Student: How does a minibinder hold on to a surface where hydrophobic patches lie among arginines and lysines? That is the problem posed by this site on an ECF-subfamily RNA polymerase sigma-70 factor from Actinomycetes.

The target is: MGSAENEGRAGDGGRGGRSMDAESARWVRALSADGEAYEEATGRLHALLLRIAYAELNRRGSRHGITGPELDDLAHQAAADALLSITRKIGDFRGDSRFTTWAYKFVMHEVSSKLGRHFWRTAGVQLDPEAWERLPDRLGADPVRQSEARELVAALREAVDEELTERQRRVFTALAVNGVDADTLAAELGTNRNALYKTMFDARRKLRARLAANGHLPLTTARRS

The starting binder is: SDDDDDVTEEEKRAARELVREARELARELYEEADEQGADPELISLAFAAERLARILKHIYNVD

Structure prediction before any mutation:
Amino acid sequence: MGSAENEGRAGDGGRGGRSMDAESARWVRALSADGEAYEEATGRLHALLLRIAYAELNRRGSRHGITGPELDDLAHQAAADALLSITRKIGDFRGDSRFTTWAYKFVMHEVSSKLGRHFWRTAGVQLDPEAWERLPDRLGADPVRQSEARELVAALREAVDEELTERQRRVFTALAVNGVDADTLAAELGTNRNALYKTMFDARRKLRARLAANGHLPLTTARRS
Amino acid sequence: SDDDDDVTEEEKRAARELVREARELARELYEEADEQGADPELISLAFAAERLARILKHIYNVD
């Protein structure tokens, strides 16, 4: 599994010589307990995770051919798997963020991984097209930075579409974009982790070369001499 | 035979900076989503920002 590079950093929101916020502390206490408090907390958390999973799967599911009972099953699987991961990793939560924002990341990872498993049916792509369009608007403090971000995002999509072989694109998208577990992907493709990482290595070289040849290492804002 | 021998130090520095910006944006969006009652659209956008950072990390072999 690729490491979910996540909030582990000392974000300082709930640290730096102070305790985590009261709501997060209540979540941690309840999820570390047993009996009725634990059952009530896991029920509330499960409902939250399920709502998020449903929303994401509904937004993206038609693109992947996932509707009706299959969508329902995947939403419940994602919420359940996320809940399990959260409870096993509760000791890793340090209060650097609100507990709920930490928890959202788990269910989004599960949905993305499960959608990535269907990449055979949706070859070629993508993050949510609407998210890609909106993302550059939030990456810069001013219109110049936002325009540079938009050009970068467009260049990345173009490079992935034009420079990679079909296999390279599928492997890169599954591992780097959707966070699919490497062992799971290897099984689906009839190969092994080492072959996948070799494919990733080759894909990275092509993408770097394409971006460099076109003068894209964008957003070097201090850069002009 | 190193996979980053074609990337200049200036390109690596710029890539690291963009990765930091994307990660910070993701953090801000998750918090905004939570403030708005777990807004699924903002959560989805936060996740996209994390994935942009992940893509750049893989392309430029930084962090």
């Amino acid at each position: 599994m690729g490491s979910a590079e996540n909030e582990g950093r000392a974000g300082d929101g709930g640290r730096g010589g102070r305790s985590m916020d009261a709501e997060s502390a209540r979540w941690v206490r309840a999820l570390s307990a047993d009996g009725e408090a634990y059952e009530e907390a896991t029920g509330r958390l499960h409902a939250l995770l399920l709502r998020i999973a449903y929303a994401e799967l509904n937004r993206r599911g038609s693109r992947h051919g996932i509707t009706g009972p299959e969508l329902d099953d995947l939403a419940h699987q994602a919420a359940a798997d996320a809940l399990l991961s959260i409870t096993r990793k509760i000791g890793d939560f340090r209060g650097d963020s609100r507990f709920t924002t930490w928890a959202y990341k788990f269910v989004m990872h599960e949905v993305s991984s499960k959608l990535g498993r269907h990449f055979w049916r949706t070859a070629g792509v993508q993050l949510d097209p609407e998210a890609w369009e909106r993302l550059p608007d939030r990456l810069g403090a001013d219109p110049v930075r936002q325009s540079e971000a938009r050009e970068l995002v467009a260049a990345l999509r173009e490079a992935v579409d034009e420079e990679l072989t079909e296999r390279q694109r599928r492997v890169f998208t599954a591992l780097a974009v959707n966070g699919v577990d490497a062992d799971t992907l290897a099984a689906e493709l009839g190969t092994n982790r080492n072959a996948l990482y070799k494919t990733m290595f080759d894909a990275r070289r092509k993408l770097r070369a394409r971006l460099a040849a076109n003068g894209h290492l964008p957003l070097t804002t201090a850069r002009r001499s | 035979s190193d996979d980053d021998d074609d990337v200049t130090e200036e390109e690596k520095r710029a890539a690291r900076e963009l990765v930091r910006e994307a990660r910070e944006l993701a953090r801000e969006l998750y918090e905004e989503a939570d403030e708005q009652g777990a807004d699924p659209e903002l959560i989805s956008l936060a996740f996209a920002a994390e994935r942009l950072a992940r893509i750049l990390k893989h392309i430029y072999n930084v962090d």

Tutor: Every structure and binding outcome here is a computed prediction, not an experimental measurement. The binder starts with two helices, the first mixing salt bridges with nonpolar contacts and the second laying mostly hydrophobic side chains along the target. Each variant is compared with the current lead, initially this starting design.

Student: What does R23G do in the binder's first helix?

Tutor: Predicted binding stays about the same. Neither arginine nor glycine holds a steady contact here, and the substitution is not kept.

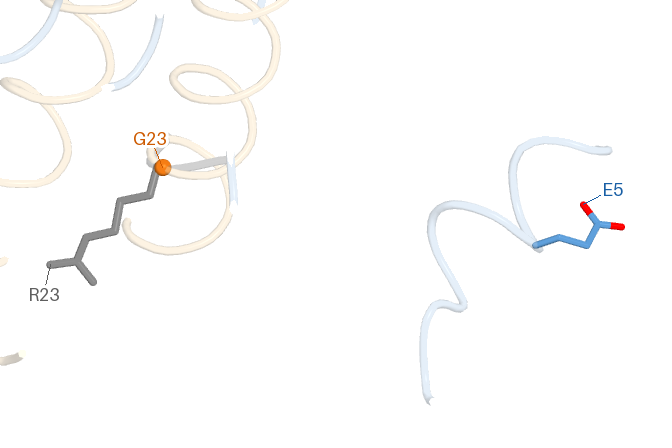
R23G is shown with target E5, with the old side chain in gray, the new one in orange and the target in blue. In every panel, a dashed line is a polar contact in that particular model; the text goes by what most predictions agree on, which may be fewer bonds.

Student: And E35K, in the same helix?

Tutor: The modelled interaction hardly changes, so the current lead stands. The glutamate only grazes target R98, and the lysine finds no lasting partner.

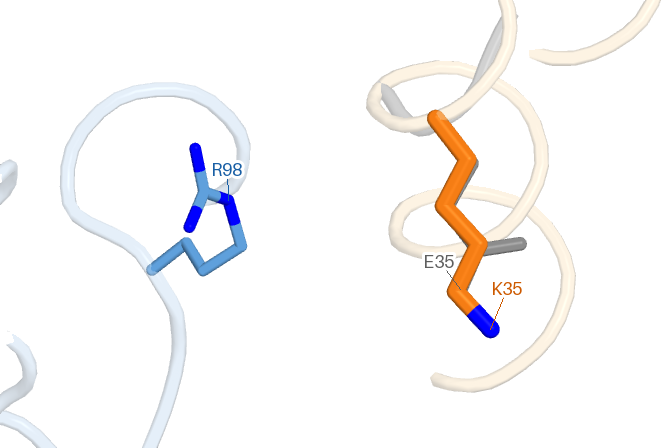
E35K is shown with target R98.

Student: What about A38W/H58D?

Tutor: This pair is predicted to bind about as tightly, and is set aside. In the loop between the helices, tryptophan rests on target Y104 as alanine does. In the second helix, aspartate gives up histidine's contact with target M200 and replaces a backbone hydrogen bond to target R204 with a salt bridge. Binder D34 also loses its hold on target Y104, so gains and losses may cancel.

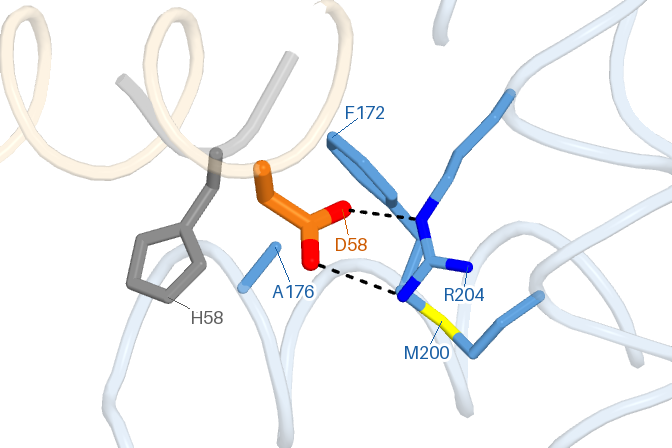
H58D is shown with target F172, A176, M200 and R204.

Student: How does E10K fare?

Tutor: Expected binding is essentially unchanged, and the glutamate stays. It sits early in the first helix without a steady partner, and lysine merely brushes target P218.

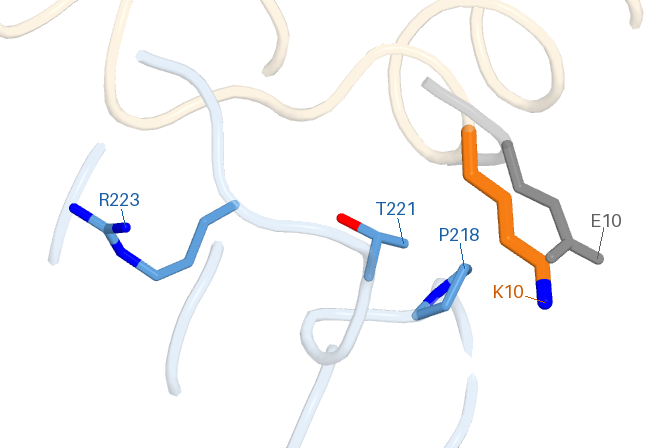
E10K is shown with target P218, T221 and R223.

Student: And K57I, in the second helix?

Tutor: The predicted strength is level with the current lead, which remains. Neither residue engages the target steadily, and a hydrophobic side chain generally needs a surface to bury against.

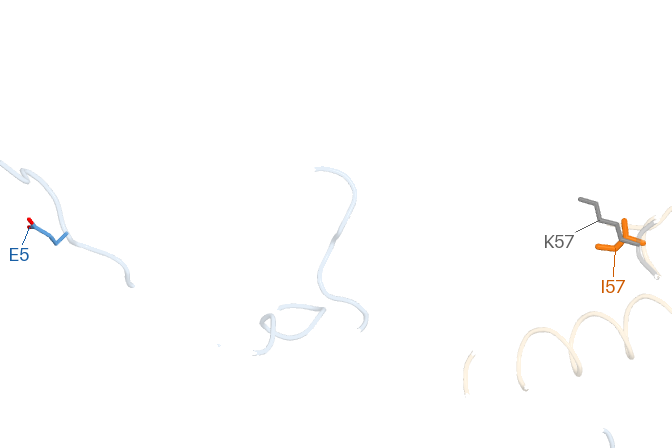
K57I is shown with target E5.

Student: What happens with I59Y?

Tutor: It is predicted to bind more weakly and is dropped. Near the end of the second helix, isoleucine nestles among target F172, L207, R208 and L211. Tyrosine keeps R208 but otherwise reaches target L152 and L156, while binder I55 loses target W132 and F172. The larger ring with its polar hydroxyl probably fits this pocket poorly.

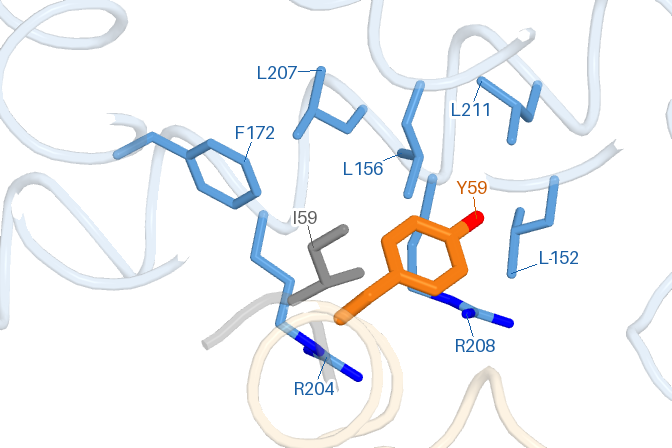
I59Y is shown with target L152, L156, F172, L207, R208 and L211.

Student: What about I43W/R51K, both in the second helix?

Tutor: The modelled interaction is about as strong, and neither is kept. Tryptophan retains isoleucine's contacts with target I52 and Y104 but loses M108. Lysine still leans on target V177 and adds a hydrogen bond to target N178, though the nearby positive charge of target R60 may offset that.

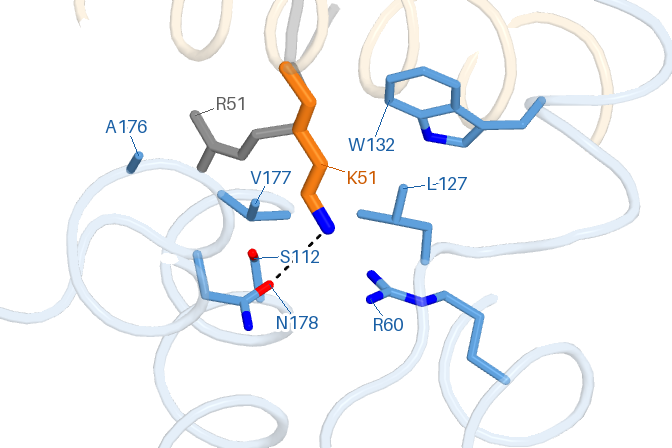
R51K is shown with target R60, W132, V177 and N178.

Student: And Y30S/R51Q?

Tutor: There is little difference in predicted binding, so the current lead stays. In the first helix, tyrosine lies against target T101, Y104 and K105, whereas serine only hydrogen-bonds to K105. Glutamine stays against target V177 and adds hydrogen bonds to its backbone and to target W132. The new bonds may compensate for the missing ring, but the pair cannot be separated.

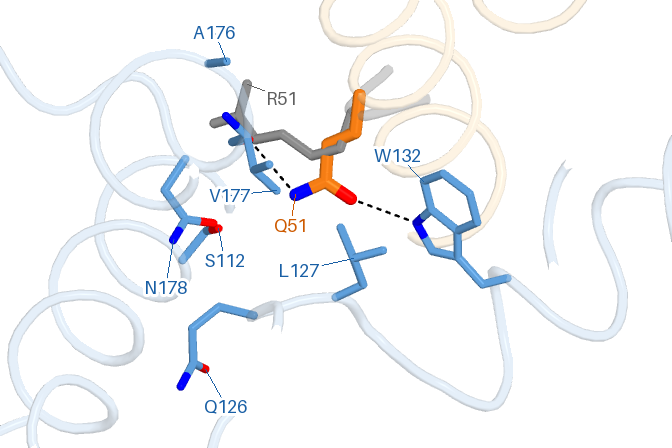
R51Q is shown with target S112, W132, V177 and N178.

Student: What does I55V do?

Tutor: It is predicted to bind more tightly and becomes the current lead. At this second-helix position, valine keeps target L156, F172 and V177 and lets go of W132. A smaller branched side chain may let the helix settle more comfortably, though the contacts alone do not explain the gain.

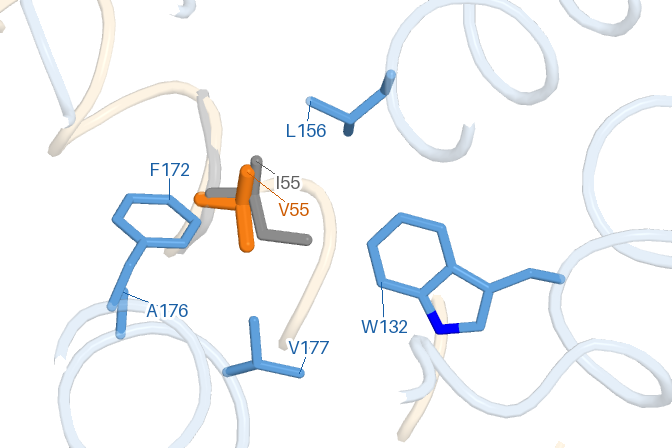
I55V is shown with target W132, L156, F172 and V177.

Student: How about P40V/F47L?

Tutor: Modelled binding holds steady, and the pair is not carried forward. At the start of the second helix, valine adds target I52 to proline's contact with A55. Further along, leucine keeps target M108 but misses H109 and S112, which phenylalanine reaches. Packing gained in one place may be lost in the other.

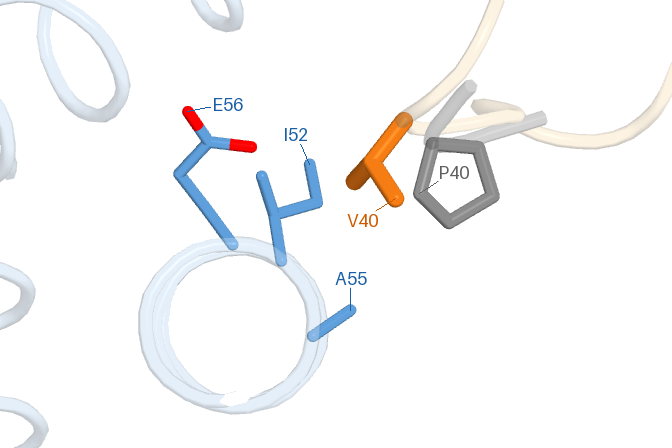
P40V is shown with target I52, A55 and E56.

Student: And R27E/E41D?

Tutor: The modelled interaction gets stronger, and both join the current lead. Binder R27, in the first helix, has no steady partner, but glutamate there forms a salt bridge with target K105. In the second helix, either acid at position 41 only skims target R134. The new charge pair is a plausible cause, although neither substitution is tested alone and binder D6 also gains a bridge to target R205.

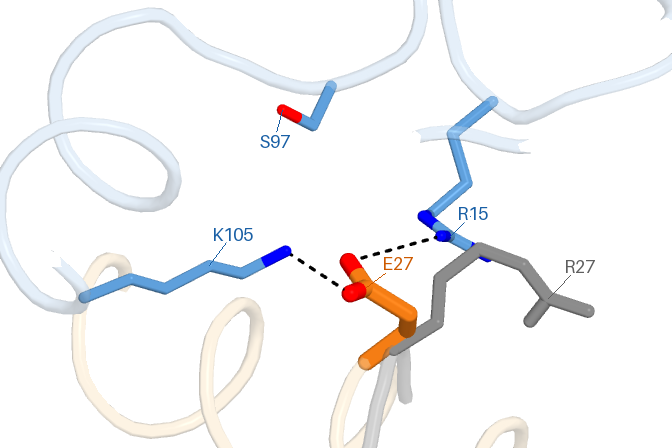
R27E is shown with target R15, S97 and K105.

Student: What happens with Y30T?

Tutor: Predicted binding weakens, so tyrosine stays. Threonine still meets target T101 and Y104 but no longer K105. Serine, in its paired variant, keeps a link to that lysine, which suggests that reaching K105 matters.

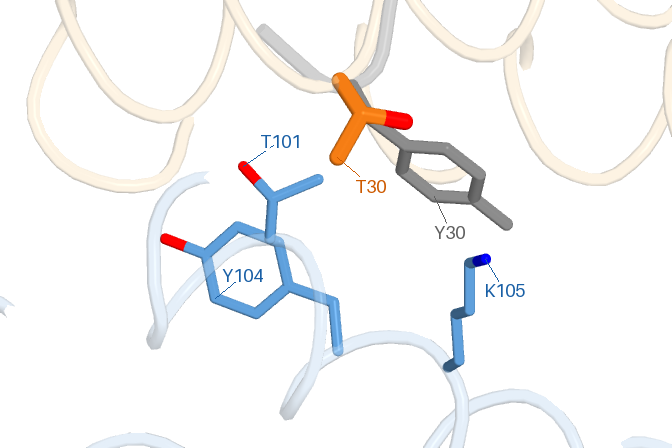
Y30T is shown with target T101, Y104 and K105.

Student: What about Y30R/A38G?

Tutor: This variant is predicted to bind far more weakly and is discarded. Tyrosine and alanine both rest on target Y104, and neither replacement holds any steady contact. The bridge from binder E27 to target K105 disappears too. Arginine may be unwelcome beside that lysine, and glycine may loosen the loop, but their shares are unknown.

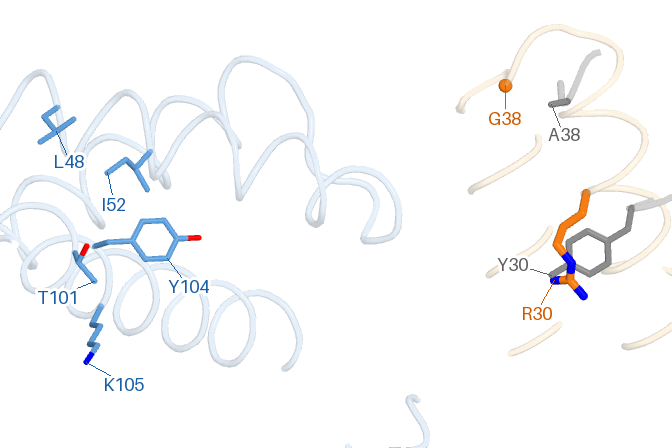
Y30R/A38G is shown with target L48, I52, T101, Y104 and K105.

Student: How does L25R/E35D fare?

Tutor: Tighter binding is predicted, making this first-helix pair part of the current lead. Leucine lies against target R138 and L139; arginine keeps L139 and hydrogen-bonds to the backbone of R138. Aspartate forms a salt bridge with target R98, which the longer glutamate scarcely reaches. Binder L29 also gains contact with R138. Either substitution, or both, could be responsible.

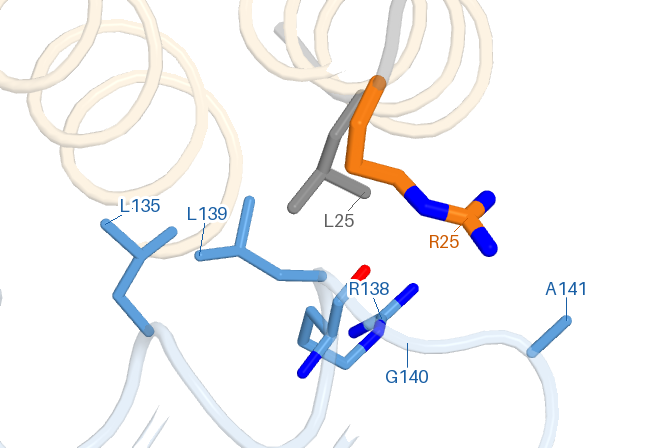
L25R is shown with target L135, R138, L139 and A141.

Student: And E32A/L45I?

Tutor: Computed binding is much the same, and neither is retained. Alanine removes the first helix's salt bridge to target R138. In the second helix, isoleucine keeps leucine's contact with target R134 and adds P136, while binder D41 gains a bridge to R134. These changes may balance.

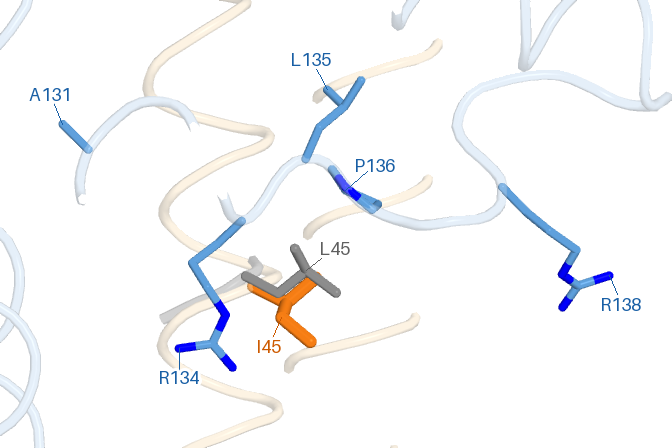
L45I is shown with target A131, R134, P136 and R138.

Student: What does Y30L/E31R do?

Tutor: The modelled interaction gets weaker, leaving the current lead in place. Leucine touches target T101 but loses Y104 and K105. Next door, arginine keeps the backbone hydrogen bond to target R98 without glutamate's packing against it, perhaps because like charges repel. The binder also shifts on the target, so the cause is hard to localize.

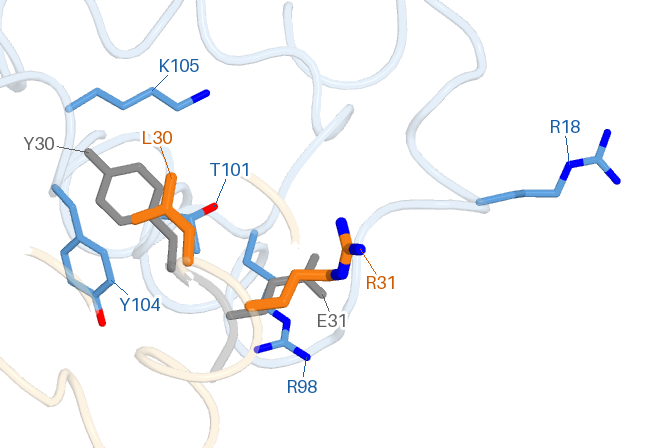
Y30L/E31R is shown with target R98, T101, Y104 and K105.

Student: Which design comes out best overall?

Tutor: The one carrying L25R/R27E/E35D/E41D/I55V, which is predicted to bind far more tightly than the start, with a confidently modelled interface.

Its sequence is: SDDDDDVTEEEKRAARELVREARERAEELYEEADDQGADPDLISLAFAAERLARVLKHIYNVD

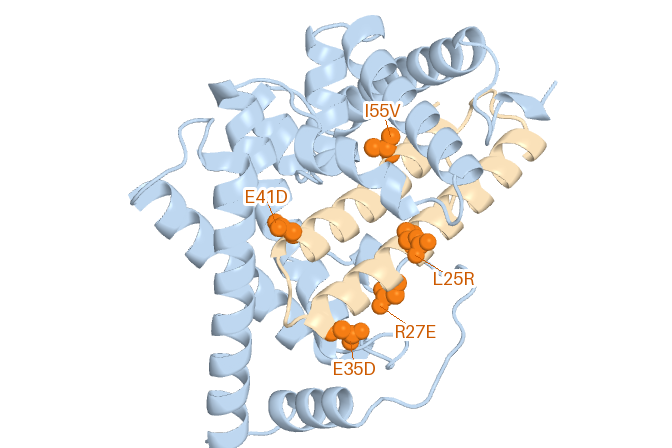
The final complex shows the target in pale blue and the binder in pale orange, with side chains that differ from the start as orange spheres.

Student: So what does this target want from a binder?

Tutor: The predictions favor acids along the first helix facing the target's basic residues: binder E27 at target K105, and binder D34 and D35 at target R98. Binder R25 suits the backbone of target R138, although the evidence for positions 25, 27 and 35 comes from paired substitutions. They also favor tyrosine at binder position 30, spanning target T101, Y104 and K105. Every variant there that loses contact with K105 is predicted to bind more weakly.

Along the second helix, binder I43, F47 and L52 supply nonpolar contact, and the predictions favor compact branched side chains, V55 and I59, around target F172. They argue against a bulky tyrosine at binder position 59, and most strongly against taking binder positions 30 and 38 off target Y104 together. Substitutions with little or no target contact, as at binder positions 10, 23 and 57, bring no predicted gain.